User: I want to learn what makes a small binder better against a bacterial protein, UPF0102 protein CG405_02295 from Bifidobacteriaceae. Here are the sequences.
Target: MTYKQNEYYTDDVGLKEEILNRIAEIEVELCDFSIPNKTIGNLGEEYASLKLILKNWILLDRNWHSRFGELDVVMMDPFGRIVFIEVKTRRSVRFGTPLEAVTNEKCLKTHKAGFKWLDEHNFFKHRKIRFDVVSILISKDKNIQLRHILGAF
Starting minibinder, 65 residues: MSKLFRFRAAFRASKRSKKDKKAFRKAIARYKDGDISEKGAEEAFFEFLKALFASSDDDFDLEDQ

Co-folded model of the target and the binder:
């Protein structure tokens, strides 16, 4: 077996290129201020997910709904933790508003949703969990700032 | 993003042995070809993640605690 032959790396090699190309497409769209806020939120969630996939995180679920609350992104990090990620995408330069804190009410709803998700995915129940925020701020000069705040709530 | 993309990304991220990845790779290929359902592919995905978790526990005490 020749360890250095790359001609049979079909999906692995092509996949990184697909991720980078999709990230570039999303960055163009995020910087196009004619795009509605609802679309920006969805793009932000995909953007955050792809950036973490490049860091070998595994996407478990997105936009998961329960009667207690919603989960934007559910991932496993490289250490096997289950991480529930709230993604906040803002064109904050236009509003001048800093990233708002997660309210106590939102925190409780997201925690309830996270534990309900674990109930429905039982074989993850022994994994450590964490609740993170990813903040994506987009300026008019087409600068995109992503901040990943671990254990934010 | 598509479920096929998510399965491929999870496969890429894993540093598991060839044996642990064999069933999942097969399921991805069959799903891509339309030979198994989306539900069947998702079951293979979660079985792969279950094996990933179990394998990471095998060498937990190698450092002599």
How does this starting design sit on the target?

Advisor: Mostly through helices 1 and 3. On the binder's helix 1, F5 rests against target L15, I19 and L50, R8 forms a salt bridge with target E18, and A9, A10 and A13 face target I53, I58 and N56. On helix 3, F45 and L49 meet target I58, F46 presses on H121, F123 and F124, and F53 lies against R127. M1 covers L50, I53 and L59. Both the structures and the binding outcomes are computed from predicted interfaces; nothing has been measured. Each variant is compared with the working design, the best so far, which changes only when a variant does better.

User: Take a variant with R8M and A10V on helix 1 and F53D on helix 3. What is the prediction?

Advisor: Predicted binding is reduced, so the starting design stays the working design. R8 was paired with target E18 and lay on L15, A10 sat on I58, and F53 on R127. The variant has no reliable modelled placement, so its new contacts can't be read. One likely factor is that methionine carries no charge to offer E18, though the three mutations aren't separated.

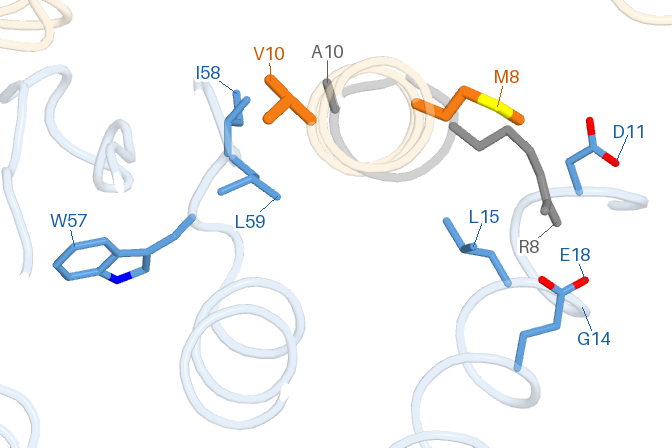
Close-up of R8M and A10V, laid onto the earlier design's pose, with the old side chains gray, the new ones orange and target residues such as L15, E18 and I58 blue. Dashes in these pictures mark polar contacts in a single prediction; the text counts only contacts that most of the models share.

User: What about R8N and R12N on helix 1, with S56Y in the loop after helix 3?

Advisor: This variant is expected to reduce affinity, and the working design stands. R12 lay on target L15 with the like-charged K16 nearby, while S56 had no lasting contact. Again the placement is unreliable. Asparagine is polar but neutral, so it too would give up R8's salt bridge with E18, which may outweigh any relief near K16.

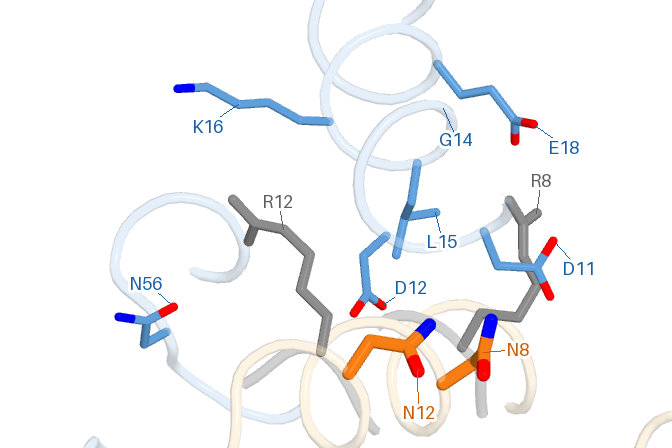
Close-up of R8N and R12N, laid onto the earlier design's pose, with target L15, K16 and E18 among the residues drawn.

User: Next, F5L on helix 1, A29R on helix 2 and L52V on helix 3?

Advisor: The modelled interaction gets stronger, and all three mutations are carried forward. L5 now rests on target E18 and I19, giving up L15 and L50. R29 only grazes E7, and V52 loses a slight touch on I58. Elsewhere, M1 gains a backbone hydrogen bond to E46, and R6's side chain gains one to the backbone of L59. Perhaps the smaller leucine lets helix 1 settle closer, but the mutations came together.

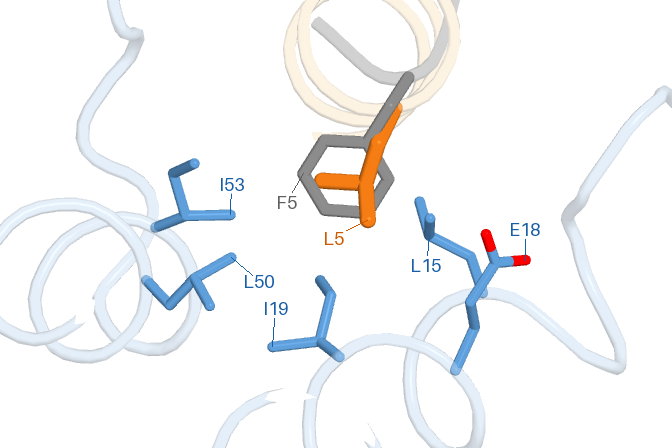
Close-up of F5L, with target L15, E18, I19, L50 and I53.

User: Does A10T on helix 1 help, together with Q65I at the C-terminus?

Advisor: No, the pair is predicted to be deleterious, and the working design is kept. A10 made only slight contact with target I58, and Q65 only slight contact with K128. With no dependable placement for the variant, the contacts don't explain the drop.

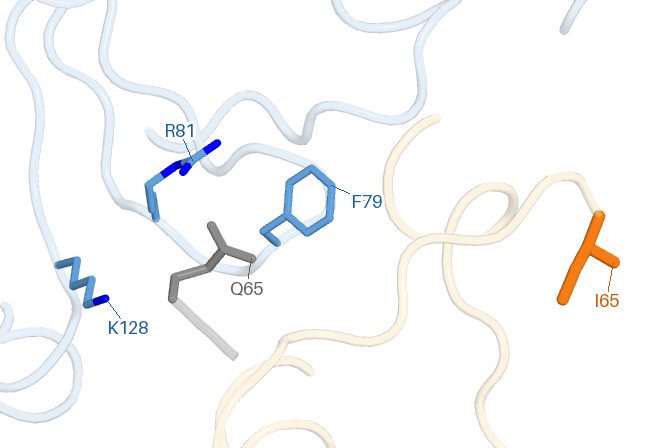
Close-up of Q65I, laid onto the earlier design's pose, with target F79, R81 and K128.

User: Suppose R8 becomes leucine, R8L, alongside L62F in the C-terminal loop?

Advisor: Predicted binding is reduced, and neither mutation is kept. This time the pose is readable: L8 lies on target Y9 and L15, but the salt bridge with E18 is gone. F62 brushes F79 much as L62 did. The likelier cause is the lost charge, since greasy contact with L15 survives.

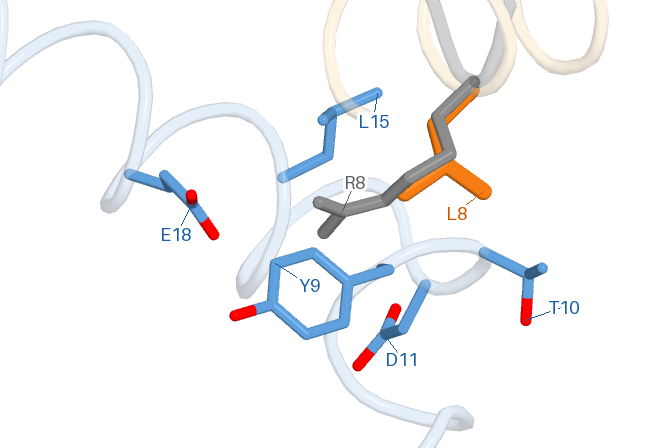
Close-up of R8L, with target Y9, T10, D11, L15 and E18.

User: Now F46W on helix 3 and E63P in the loop beyond it?

Advisor: Predicted binding is greatly improved, and both mutations join the working design. W46 still covers target H121 and F123, leaves F124, and reaches L60 and W117. P63, like E63, has no lasting contact. L5 regains L50 but leaves E18, and F45 leaves I58. Tryptophan's larger aromatic surface suits this aromatic-rich patch, a plausible reason, though E63P isn't tested apart.

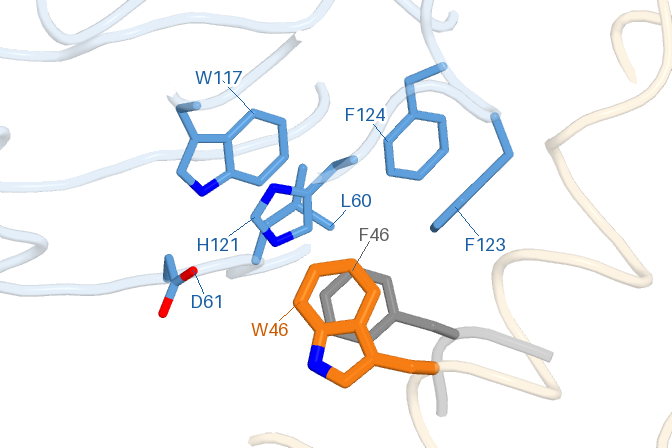
Close-up of F46W, with target L60, D61, W117, H121, F123 and F124.

User: Then R8V on helix 1, L49S on helix 3 and L62F in the loop?

Advisor: The modelled interaction gets much weaker, so the working design is unchanged. In it, R8 forms salt bridges with target D12 and E18, and its side chain hydrogen-bonds to the backbone of D11. L49 lightly touches I58, L60, F123 and F124, and L62 lies on F79. No trustworthy pose replaces these. Valine can't serve the acidic residues around R8, which probably contributes.

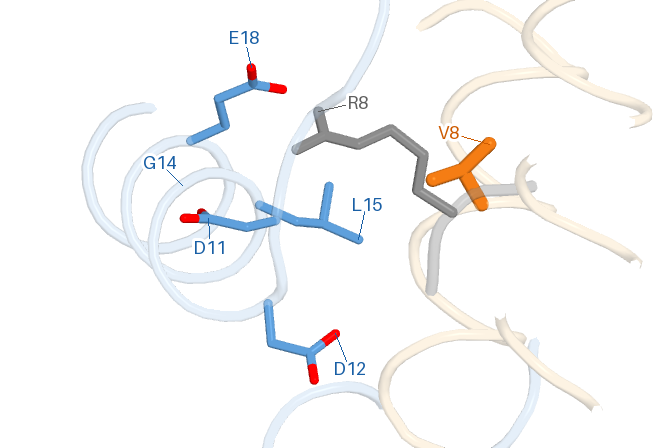
Close-up of R8V, with target D11, D12, G14, L15 and E18.

User: How about A9L on helix 1, L49A on helix 3 and F60W in the loop?

Advisor: This combination is expected to reduce affinity sharply, and it is dropped. A9 had light contact with target L15 and I53, while F60 was lodged against M76 and F79. The variant has no dependable pose. Alanine is smaller than leucine and would cover less of the greasy surface near L49, but that is only one candidate among three.

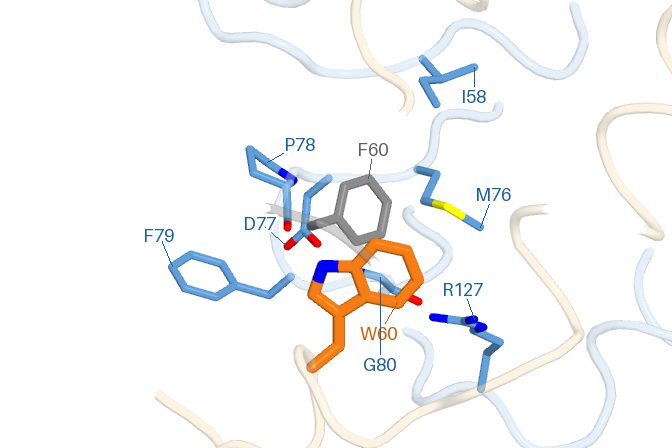
Close-up of F60W, laid onto the earlier design's pose, with target M76, P78, F79 and R127 among the residues drawn.

User: And R8M, L49F and F60Y together?

Advisor: They are predicted to be strongly deleterious, and the working design holds. The placement is again unclear, so what F49 and Y60 do can't be read. The loss of R8's charge beside D11, D12 and E18 is a reasonable partial explanation.

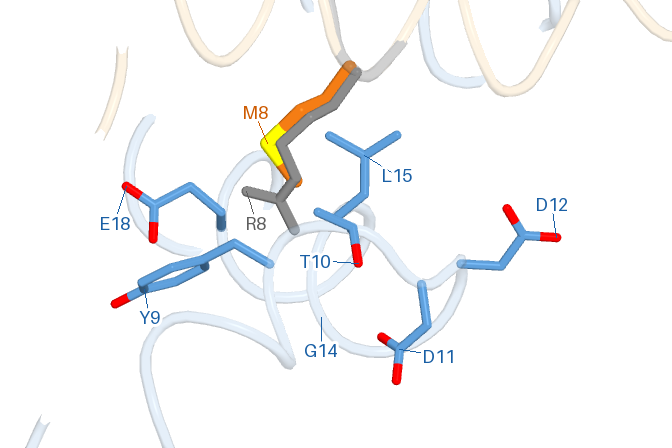
Close-up of R8M, with target Y9, T10, D11, D12, G14, L15 and E18.

User: What of A9I on helix 1, L49I on helix 3 and D57E in the loop?

Advisor: Predicted binding is reduced, and none is kept, even though the new side chains touch more. I9 lies on target L15, I19 and I53, I49 on L60 and F124, and E57 grazes H126 and R127. Meanwhile L5 loses L50, and R6 loses its hydrogen bond to the backbone of L59. The bulkier residue at 9 may push helix 1 off its best seat.

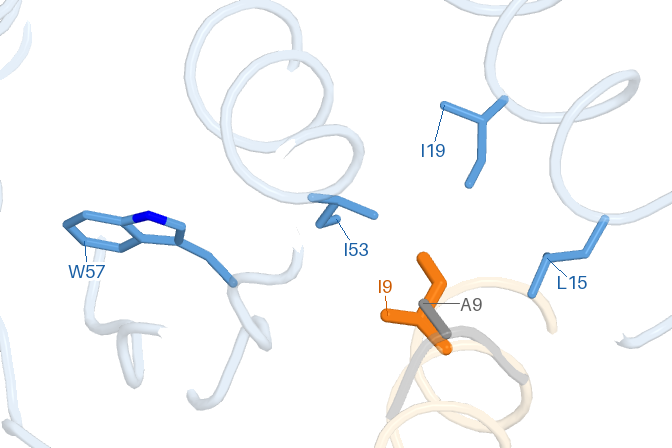
Close-up of A9I, with target L15, I19, I53 and W57.

User: Try R25Y on helix 2 and F45L on helix 3?

Advisor: The modelled interaction becomes far weaker, and the working design stays. R25 had no lasting contact, whereas Y25 lies on target E7 and Y8. F45's light touch on L59 and L60 disappears with leucine, and L5 regains E18. These contacts don't account for so large a drop.

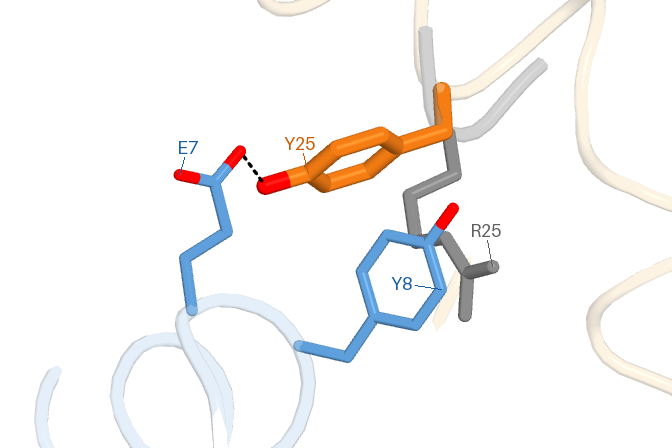
Close-up of R25Y, with target E7 and Y8.

User: Next come L4D and R6Q on helix 1, with F53A on helix 3?

Advisor: The trio is expected to enhance affinity, and it enters the working design. D4 gains a hydrogen bond to target Y9. Q6 keeps its side-chain bond to the backbone of L59 but loses the one to L60. A53 leaves I58 and M76 for F123 and F124, and its backbone bonds to H126 as well as R127. L49 firms up on L60, V52 reaches M76 and F60 reaches R127, while L5 leaves L50 and W46 leaves L60. Small alanine may allow a closer fit, but credit is shared.

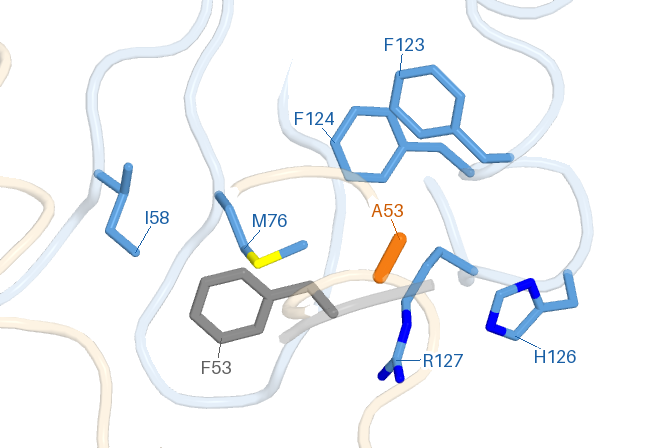
Close-up of F53A, with target I58, M76, F123, F124, H126 and R127.

User: Would Y31F on helix 2, L49M on helix 3 and D64P in the loop add anything?

Advisor: Predicted binding is greatly reduced, so they are left out. M49 trades target L60 for I58 and F124, and W46 gains F124. Positions 31 and 64 have no lasting contact before or after. Elsewhere K32 loses Y9, and F60 loses P78 and F79. Those losses may matter, but which mutation causes them is unknown.

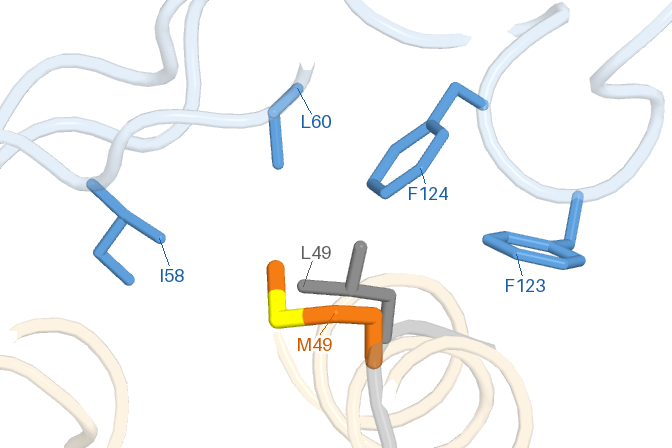
Close-up of L49M, with target I58, L60, F123 and F124.

User: What if M1L, D4L and A13K all change the helix 1 side?

Advisor: This variant is predicted to be strongly deleterious, and the working design remains. M1 bonded through its backbone to target E46 and covered L50, I53 and L59. D4 bonded to Y9, and A13 sat on N56 and I58. No reliable pose shows what replaces them. Leucine can't form D4's side-chain hydrogen bond, a probable part of the loss.

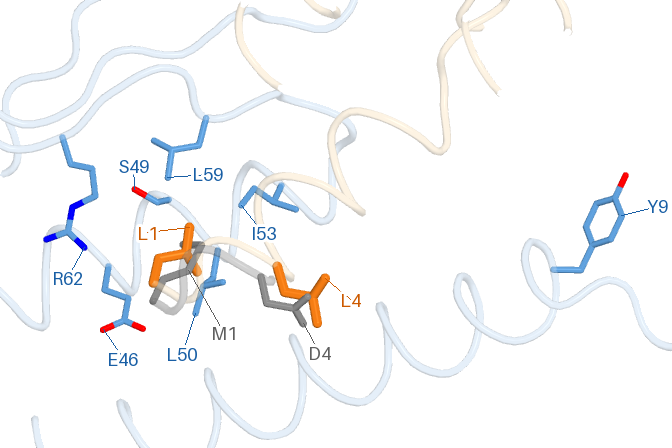
Close-up of M1L and D4L, with target Y9, E46, L50, I53 and L59 among the residues drawn.

User: Consider A53F on helix 3, with D61M and L62Y in the loop?

Advisor: The modelled interaction gets weaker, and A53 is retained. F53 covers target M76, F123, F124 and R127, but the backbone bonds to H126 and R127 vanish. M61 loses D61's backbone pairing with P78, and Y62 only skims N56 and P78. A13, V52 and F60 each lose a contact too. The large ring at 53 may crowd the site, though D61M could also be responsible.

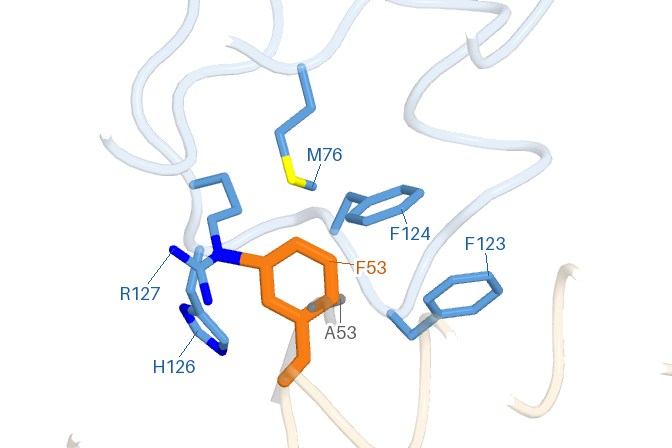
Close-up of A53F, with target M76, F123, F124, H126 and R127.

User: And K50R on helix 3 with D64G in the loop?

Advisor: Predicted binding is essentially unchanged, so the working design is not replaced. R50 lies on target F123 just as K50 did, and position 64 touches nothing either way. Arginine keeps the positive charge and the long side chain, which fits a neutral result.

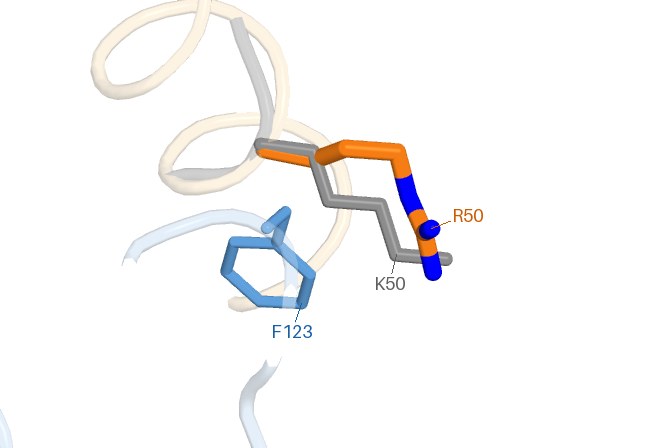
Close-up of K50R, with target F123.

User: How do R25K and K32L on helix 2 fare with F60I in the loop?

Advisor: Very poorly: the variant is expected to reduce affinity by a wide margin, and it is set aside. R25 lay on target T10 and K32 on Y9; both contacts go. F60 loses M76, P78, F79, G80 and R127 at once, and D61 loses its pairing with P78. V52's new backbone bond to R127 doesn't compensate. Isoleucine is smaller than phenylalanine and may fill this site poorly.

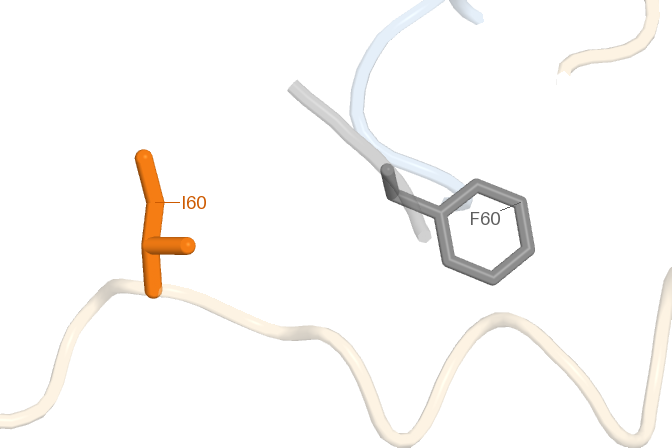
Close-up of F60I, with the old binder laid onto the new pose; no target residue is close enough to be drawn.

User: What about R25D on helix 2, F45R on helix 3 and S55A just after it?

Advisor: Predicted binding is much reduced, and the working design stands, despite new polar contacts. D25 bonds to target T10 and to the backbone of Y9 and T10, and R45 bonds to the backbone of L59 and L60. A55 keeps the backbone bond to R127. But M1 and Q6 lose contacts with L59, and D61 loses its bond with P78. The gains evidently don't offset the harm, whose source is unclear.

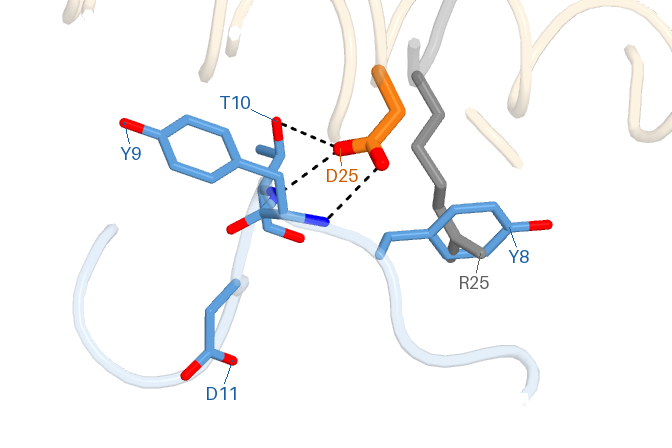
Close-up of R25D, with target Y8, Y9, T10 and D11.

User: And S17L in the loop after helix 1, with D57P after helix 3?

Advisor: These are predicted to be strongly deleterious, and neither is adopted. Position 17 has no lasting contact in either version. P57 swaps a faint touch on target R127 for one on F79, while F60 loses P78, F79 and G80. Proline's rigidity may disturb the loop that positions F60, but S17L can't be excluded.

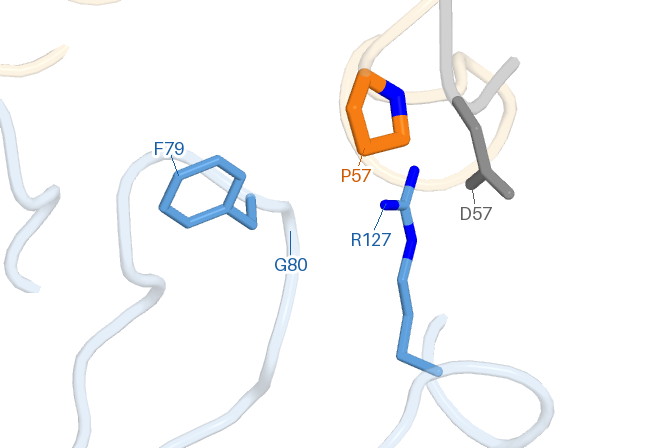
Close-up of D57P, with target F79, G80 and R127.

User: So which design comes out on top?

Advisor: The one completed by L4D, R6Q and F53A, on top of F5L, A29R, L52V, F46W and E63P. Its predicted binding is far better than the starting design's.
Final design: MSKDLQFRAAFRASKRSKKDKKAFRKAIRRYKDGDISEKGAEEAFWEFLKAVAASSDDDFDLPDQ

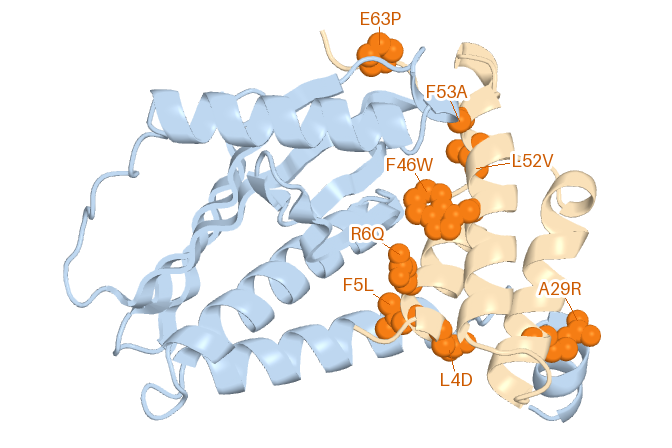
The whole final complex, with the target pale blue, the binder pale orange and the side chains that differ from the start as orange spheres.

User: What does this target want from a binder, then?

Advisor: The predictions favor a positive charge at binder position 8, facing target D11, D12 and E18: asparagine, leucine, valine and methionine there all appear in weaker variants. They favor a broad aromatic at 46 against H121 and F123, and phenylalanine at 60 against M76, P78 and F79, since tryptophan, tyrosine and isoleucine all coincide with large losses. Leucine looks best at 49, where smaller, larger and reshaped side chains all fare worse in company.

Small residues suit the close-packed positions. Alanine is favored at 9, 10, 13 and 53; at 53, both aspartate and phenylalanine accompany weaker predictions. At the helix 1 end, M1 covers the greasy patch of L50, I53 and L59, leucine serves at 5, and polar residues suit 4 and 6, near Y9 and L59. Position 50 accepts lysine or arginine. R25 is best left alone, although its contacts don't say why.

What to avoid is uncharged replacements at 8, bulk along the alanine face of helix 1, and changes that unsettle the loop holding F60 and D61. Extra contacts alone are a poor guide, as A9I and R25D show. Most mutations were tried in groups, so these remain leanings for single positions, and all of them await measurement.